User: The target is a protease inhibitor I42 family protein from Archaea.

Target sequence: MPSKIELIVGEKHSLRLKGLGAAGYNWEYRIEEIEKVVSVSLDFVDDGKKTGPLPPGYSLDVLVTIEALVPGHATIQLAQQRSWEKGKHPLKKHIIEIFVKS

Starting binder: SDELSEAVESAFATFIKVIENGDDPEDVIKYAKQLIKQLNIIVKRPGGGTSLVYIALSEILKKRGIDVELDTDIDSIIEALRIFYYYYKKLRQ

Backbone model:
């Protein structure tokens, strides 16, 4: 997982995260920016390679898409956690610095 | 098949834990949205995951005395889950 990403305005960058949605863990994000420098979306991914019976607890991976909107700096925090387990540390956490240039 | 049914049952067992442990109906709704999105992809047919969740949730709600009319779209299912959350929490107070 990269800790710093440099983008040009209009560029999209995608990162793949392991999913545990069937166990109640969701990837959540927070963006720290002075103005809206980036947009972030999360989507489930199925690359079509799974064949045969699905095991109990099967979960899809998550694709994070980052779009550079204007020049600037943003910090993206990603956390894999259960929303009902207040006060618990995330199962996984990533902090990504985004630098956008013209 | 049996493996697909087990995956749905496992996810719903987790959903019940969200209801029992959540203080905010939006936590329930957040999980439900992710569940439906995942199942729609896993079933690999248009609306198949939504229909499967609709059938399973309707049966579970009926068993708990909540007889709500559901449509097969995601917004209808989310509204039914919001109604279920309030009835479930009200009965537990």
């Amino acid at each position: 997982m990269p800790s710093k990403i440099e983008l040009i305005v209009g560029e999209k960058h995608s990162l793949r995260l392991k999913g545990l949605g069937a166990a109640g863990y969701n990837w959540e994000y927070r963006i720290e920016e002075i103005e809206k420098v980036v947009s972030v979306s999360l989507d489930f991914v199925d690359d079509g390679k799974k064949t045969g019976p699905l095991p109990p607890g099967y979960s899809l991976d998550v694709l994070v898409t980052i779009e550079a909107l204007v020049p600037g700096h943003a910090t993206i925090q990603l956390a894999q956690q259960r929303s009902w387990e207040k006060g618990k540390h995330p199962l996984k956490k990533h902090i990504i610095e985004i630098f956008v240039k013209s | 098949s049996d493996e697909l049914s087990e995956a749905v049952e496992s996810a719903f067992a987790t959903f019940i834990k969200v209801i029992e442990n959540g203080d905010d109906p939006e936590d329930v709704i957040k999980y439900a949205k992710q569940l439906i999105k995942q199942l729609n992809i896993i079933v690999k047919r248009p609306g198949g995951g939504t229909s499967l969740v609709y059938i399973a949730l309707s049966e579970i709600l009926k068993k708990r005395g909540i007889d709500v009319e559901l449509d097969t779209d995601i917004d209808s299912i989310i509204e039914a889950l919001r109604i279920f959350y309030y009835y479930y929490k009200k009965l537990r107070q």

Model: All structures and outcomes here are computed, with each effect judged from a predicted interface and nothing measured in a lab.

User: The first variant puts S10T in the binder's helix 1 and I42V in helix 2. What do the old residues touch, and how does it fare?

Model: The starting design has no reliable pose, so their contacts are unknown. The variant underperforms it in silico and also docks uncertainly, leaving no contacts to explain why.

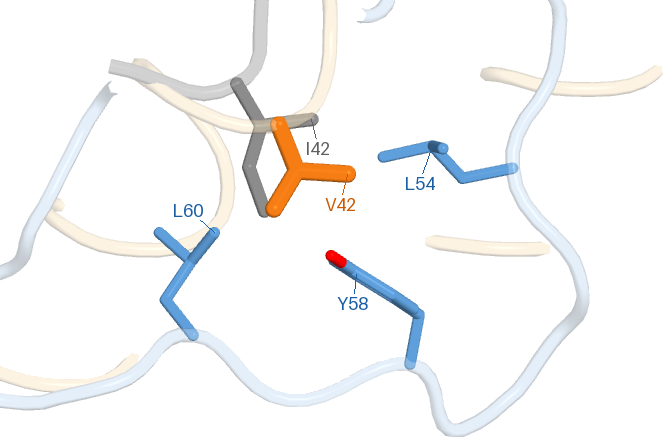
I42V near target Leu54, Tyr58 and Leu60, with the old side chain gray, the new one orange and target residues blue. These views use one predicted model apiece and draw its polar contacts as dashes; the text counts only contacts that most of the models share.

User: Back on the starting design, what about E9A and N21E in helix 1, with D27P in helix 2?

Model: Again the old residues have no known partners. Predicted binding is reduced, and without a dependable pose the cause stays open.

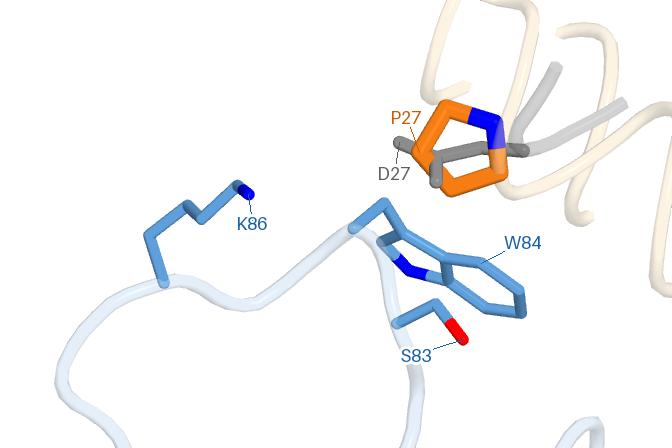
D27P beside target Ser83, Trp84 and Lys86.

User: And Q38E in helix 2 with K44N in a loop, where the old contacts are likewise unknown?

Model: Predicted binding improves, making this the best design so far. A pose emerges in which Glu38 rests against target Phe44 and Leu60 and hydrogen-bonds to the Leu60 backbone, while binder Asn44 has no lasting partner. The glutamate may anchor the helix, though the edits are not tested separately.

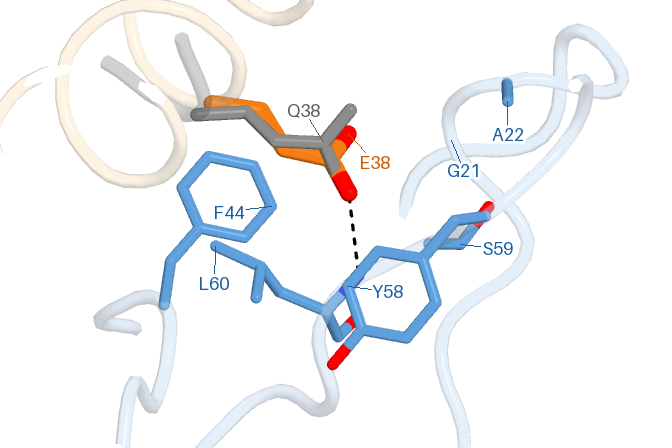
Q38E near target Phe44 and Leu60.

User: On that design come T14W, V18I and E38Y. Besides Glu38's contacts, Thr14 touches target Ala23 and bonds to the Ala22 backbone, and Val18 meets target Trp84.

Model: This variant underperforms badly in silico, and the pose becomes uncertain. Losing Glu38's hydrogen bond is a plausible cause, but any of these larger side chains could crowd the interface.

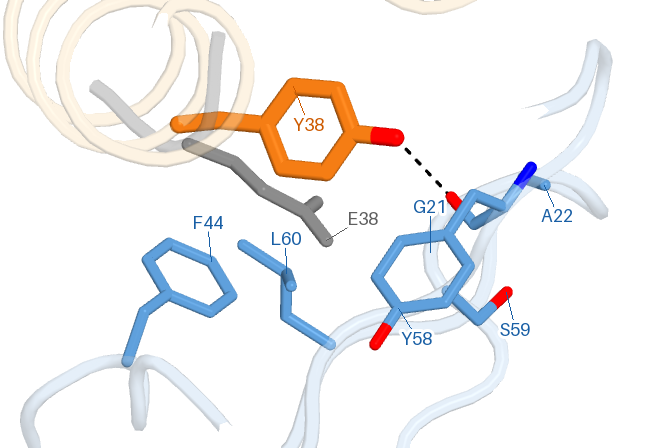
E38Y near target Phe44 and Leu60.

User: What about Y31D and I41T in helix 2? Tyr31 bonds to the target's Gly21 backbone and lies against Gly24 and Trp84. Ile41 contacts target Phe44, Asp46 and Leu60.

Model: Predicted binding falls sharply, with no trustworthy pose. Both edits trade a large packing surface for a smaller, polar one, probably a poor match for the target's rings and leucine.

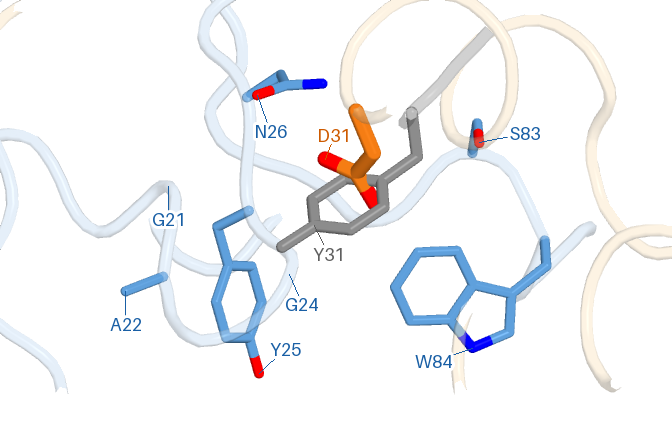
Y31D near target Gly21, Gly24 and Trp84, overlaid on the earlier pose.

User: Next are A7I, D27P and R45K. Ala7 has no regular partner. Asp27 touches target Ser83 and Trp84 and salt-bridges to Lys86. Loop residue Arg45 pairs with target Asp46 and bonds to the Lys50 backbone.

Model: The variant outperforms the best design so far by a wide margin in silico and replaces it. The pose shifts: Ile7 meets target Ala22, Pro27 sits against Ser83 and Trp84, and Lys45 makes no consistent contact. Binder Glu3 and Leu4 gain contacts along the target's Leu54 to Gly57 loop. Added nonpolar packing may outweigh the lost salt bridges. D27P also appeared in a losing variant, so it cannot take the credit alone.

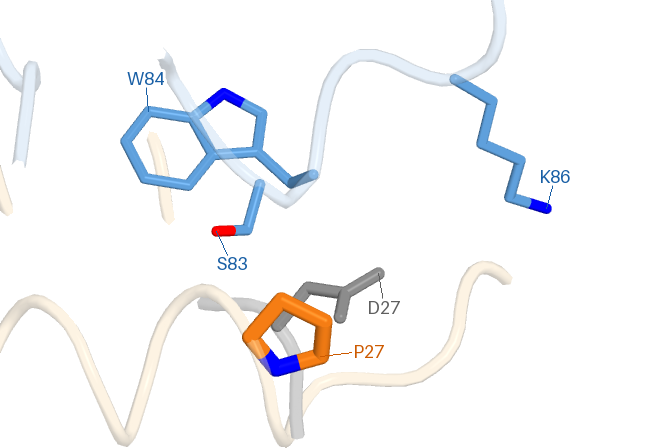
D27P with target Ser83, Trp84 and Lys86.

User: How do Y31M and I42R fare? Tyr31 now bonds to the backbones of target Gly21 and Gly24, and Ile42 leans on target Tyr58 and Leu60.

Model: Predicted binding is greatly reduced, and no clear pose remains. Methionine lacks the ring and hydroxyl, while arginine brings charge to a hydrophobic patch. Either could be responsible.

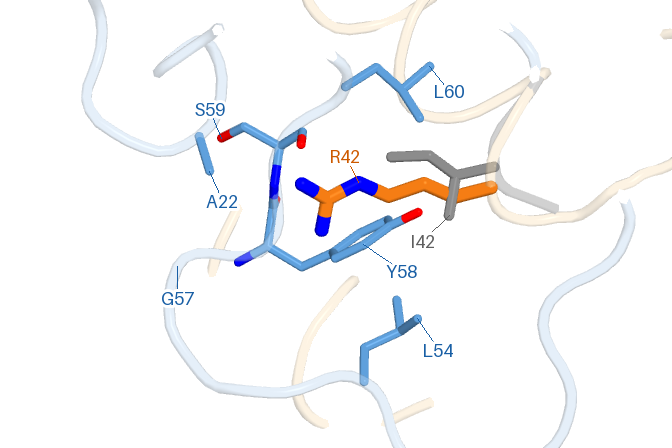
I42R near target Tyr58 and Leu60, overlaid on the earlier pose.

User: Consider I7W with D23E. Ile7 contacts target Ala22, and loop residue Asp23 grazes target Lys86.

Model: The pair underperforms markedly in silico. Trp7 still reaches Ala22 and Glu23 has no stable partner, but binder Glu3 loses target Pro56 and Gly57. The bulky ring may nudge helix 1 away from that loop.

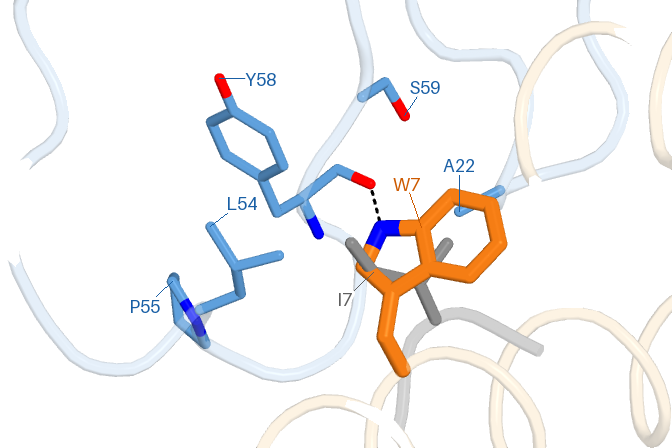
I7W near target Ala22, Leu54 and Tyr58, with the old binder overlaid on the new pose.

User: What happens with L4V and I41A? Leu4 touches target Leu54, and Ile41 covers target Phe44, Asp46 and Leu60.

Model: There is a large drop in predicted binding, and the docking is unresolved. Both side chains shrink, which probably leaves gaps in the hydrophobic packing.

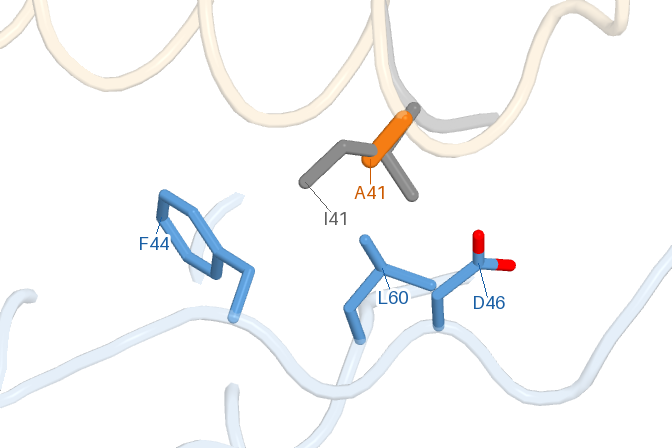
I41A near target Phe44, Asp46 and Leu60, overlaid on the earlier pose.

User: And Y31F with L35D? Tyr31 holds its backbone bonds and its contact with target Trp84, while Leu35 only brushes target Gly21.

Model: Predicted binding is much reduced, with no settled pose. Phenylalanine keeps the ring, so the missing hydroxyl may matter, but aspartate could also disturb helix 2 or sit poorly by the target backbone.

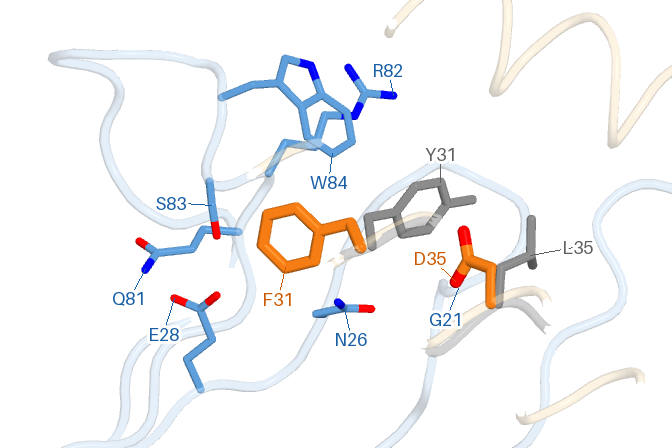
Y31F and L35D near target Gly21, Asn26 and Trp84, overlaid on the earlier pose.

User: Now take E38D and N44H. Glu38 still engages target Phe44 and Leu60, and Asn44 now touches target Lys49.

Model: In silico this underperforms heavily, and the pose is unreliable. Aspartate keeps the charge but may be too short to reach the Leu60 backbone. Histidine's part is unknown.

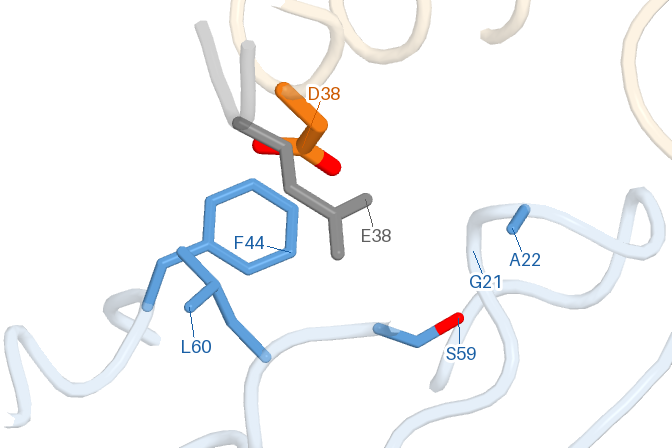
E38D near target Phe44 and Leu60, overlaid on the earlier pose.

User: What about T14Y and Y31S? Both old residues lie against target Trp84, and Tyr31 also bonds to the target backbone.

Model: Predicted binding drops steeply, leaving no credible pose. Serine offers a hydroxyl without tyrosine's reach or flat surface. With both positions changed, this says little about a ring at 14.

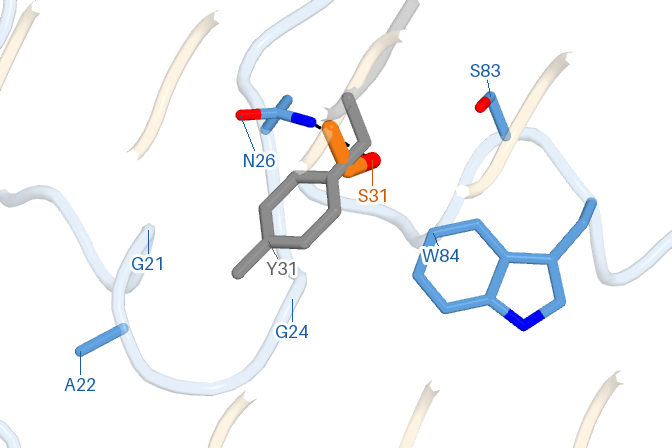
Y31S near target Gly21, Gly24 and Trp84.

User: Next come E3D, V28I and I42Y. Glu3 contacts target Leu54, Pro56 and the Gly57 backbone, Val28 meets target Trp84, and Ile42 meets target Tyr58 and Leu60.

Model: The variant substantially underperforms in silico and cannot be placed with confidence. Shorter reach at 3 or extra bulk at 28 or 42 could each spoil the fit.

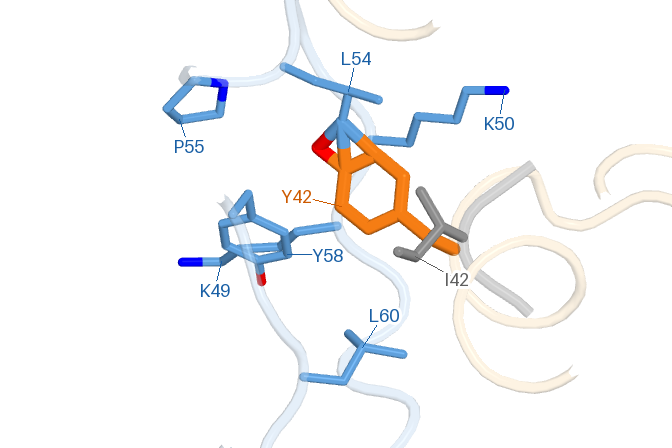
I42Y near target Leu54, Tyr58 and Leu60.

User: How about I7L and V18L, where Ile7 touches target Ala22 and Val18 touches target Trp84?

Model: Predicted binding suffers a large reduction. Leu7 leaves Ala22 and just skims target Tyr58. Leu18 keeps Trp84, but binder Val28 loses it, and Tyr31 loses its bond to target Gly24. Shape seems to matter here even when the chemistry stays hydrophobic.

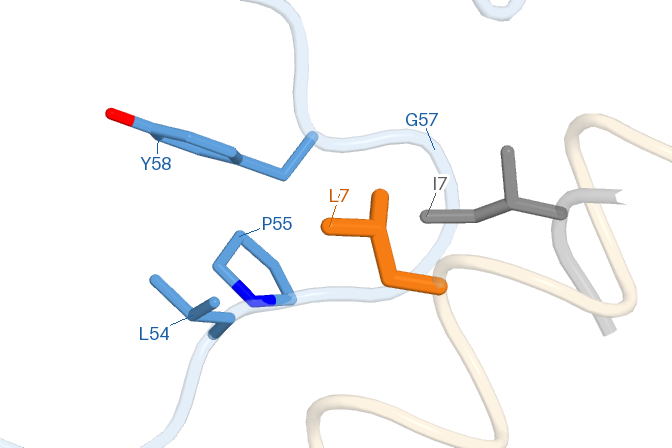
I7L near target Leu54 and Tyr58, with the old binder overlaid on the new pose.

User: And T14F with I55S? Thr14 touches target Trp84, while Ile55, in helix 3, has no persistent target contact.

Model: This outperforms the best design so far in silico, and both edits are kept. Phe14 spreads across target Ala23, Gly24, Arg82 and Trp84, while Ser55 stays out of contact. The ring probably fills space that threonine left open. Tryptophan and tyrosine here came in losing variants, though alongside edits at 38 or 31.

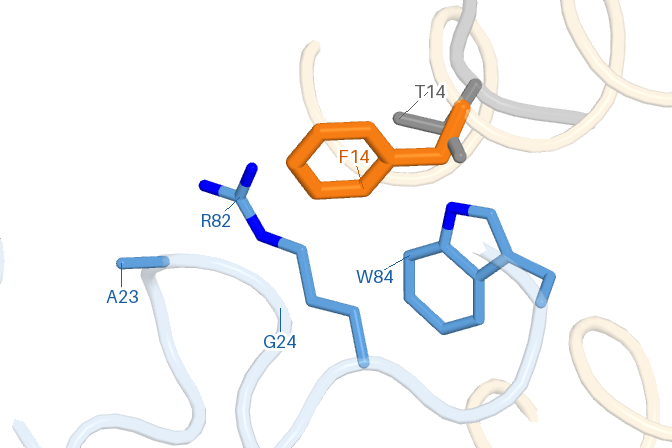
T14F with target Ala23, Gly24, Arg82 and Trp84.

User: What do D23F and Y31K do? Asp23 now salt-bridges to target Lys86, and Tyr31 still contacts target Gly21, Gly24 and Trp84.

Model: Predicted binding is strongly reduced, and the pose is in doubt. Phenylalanine cannot keep the salt bridge, and flexible lysine is probably a poor substitute for a flat ring.

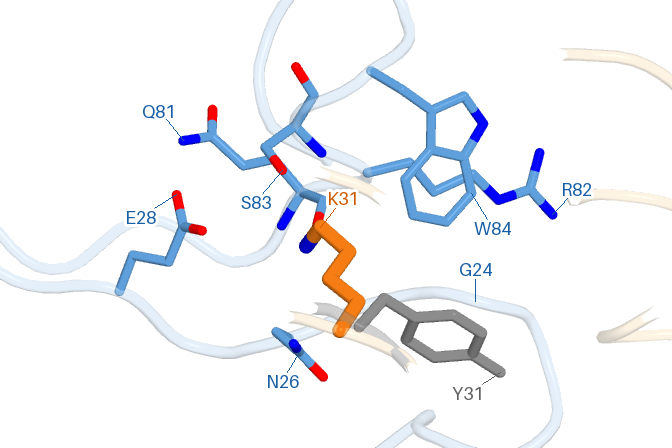
Y31K near target Gly24 and Trp84, overlaid on the earlier pose.

User: Then E3D, Y31Q and N44Y? Glu3 touches target Leu54 and Pro56, Tyr31 keeps the same partners, and Asn44 touches target Lys49.

Model: It underperforms severely in silico, without a convincing pose. Glutamine can hydrogen-bond but has no ring. Every Tyr31 replacement so far accompanies a large loss, which suggests tyrosine matters, although none is tested alone.

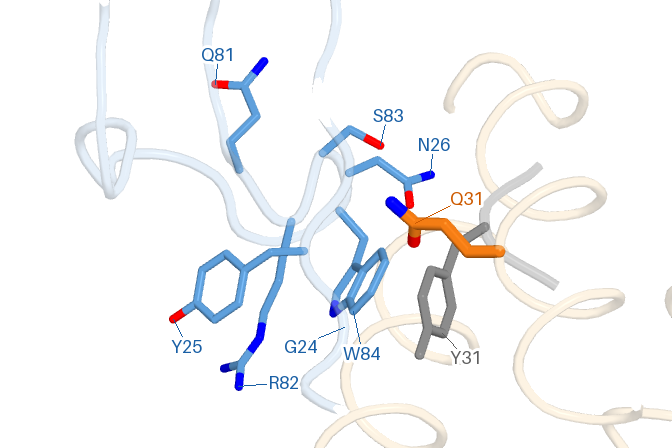
Y31Q near target Gly24, Asn26 and Trp84, overlaid on the earlier pose.

User: How about G22N, L35R and I41V? Loop residue Gly22 has no firm contact, Leu35 grazes target Gly21, and Ile41 covers target Phe44, Asp46 and Leu60.

Model: Predicted binding is improved, so this becomes the best design so far. Asn22 reaches target Trp84. Arg35 lies along target Gly21 and Ala22 and bonds to the Tyr58 backbone. Val41 keeps Asp46 and Leu60, apparently retaining enough nonpolar bulk where threonine and alanine may not. Binder Ser10 gains target Pro56, while Leu4 and Ile7 lose their contacts. Arginine's reach plausibly helps, but its share is not isolated.

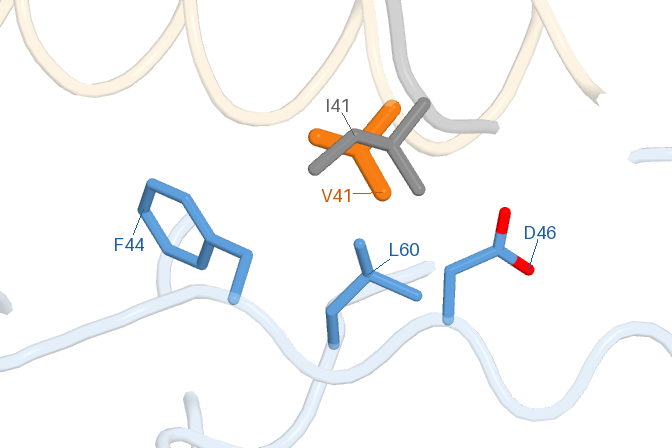
I41V with target Phe44, Asp46 and Leu60.

User: What about R35G and K37R? Arg35 has the contacts just described, and Lys37 lightly touches target Phe44.

Model: Predicted binding declines a great deal. Gly35 has no sustained contact and Arg37 only grazes Phe44, while binder Ser10, Val28 and Ile42 each lose a partner. Removing arginine's packing and hydrogen bond is the likelier cause, and glycine may also loosen the helix.

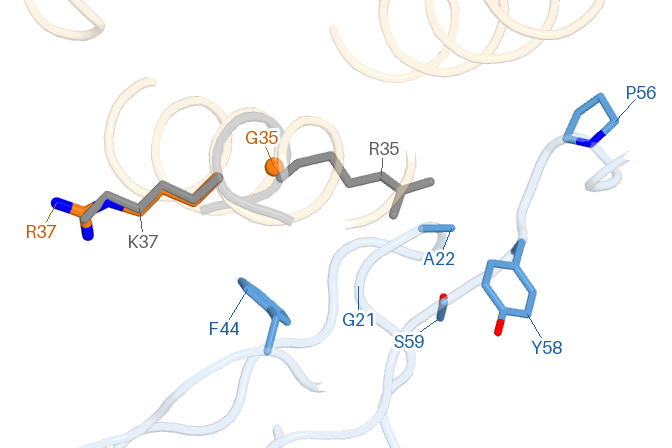
R35G and K37R near target Gly21, Ala22, Phe44 and Tyr58.

User: Which design is best overall?

Model: The one carrying A7I, T14F, G22N, D27P, L35R, Q38E, I41V, K44N, R45K and I55S. It far outperforms the start in silico and has a confidently predicted interface.

Final binder: SDELSEIVESAFAFFIKVIENNDDPEPVIKYAKQRIKELNVIVNKPGGGTSLVYSALSEILKKRGIDVELDTDIDSIIEALRIFYYYYKKLRQ

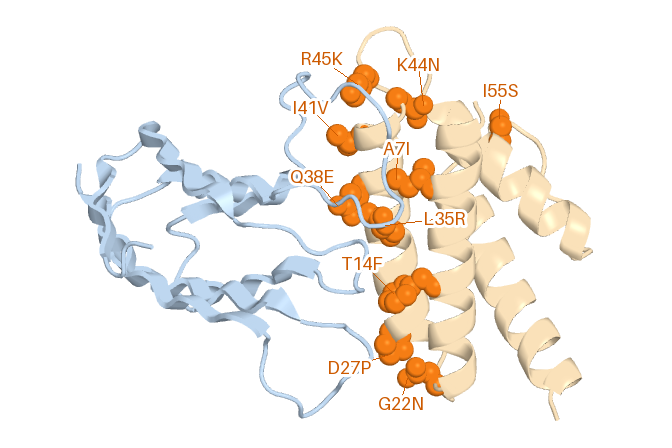
The final complex, with the target pale blue, the binder pale orange and side chains that differ from the start as orange spheres.

User: What does this target want from a binder?

Model: The predictions favor enclosing target Trp84 with binder Phe14, Val18, Asn22, Pro27, Val28 and Tyr31, a mix of rings and compact side chains. They also favor residues long enough to hydrogen-bond to exposed target backbone: Tyr31 to Gly21, Arg35 to Tyr58 and Glu38 to Leu60. Around target Leu60, branched hydrophobic residues suit binder positions 41 and 42. At the edges, binder Glu3 and Ser10 meet target Pro53 and Pro56, and binder Lys30 pairs with target Glu28.

The predictions argue against replacing Tyr31, shortening Glu3 or Glu38, putting glycine or aspartate at 35, or making 41 tiny or polar. They also disfavor swapping Ile7 for leucine or tryptophan, enlarging 18 or 28, and placing arginine or tyrosine at 42. Since every variant combines edits, each single-position preference remains an inference.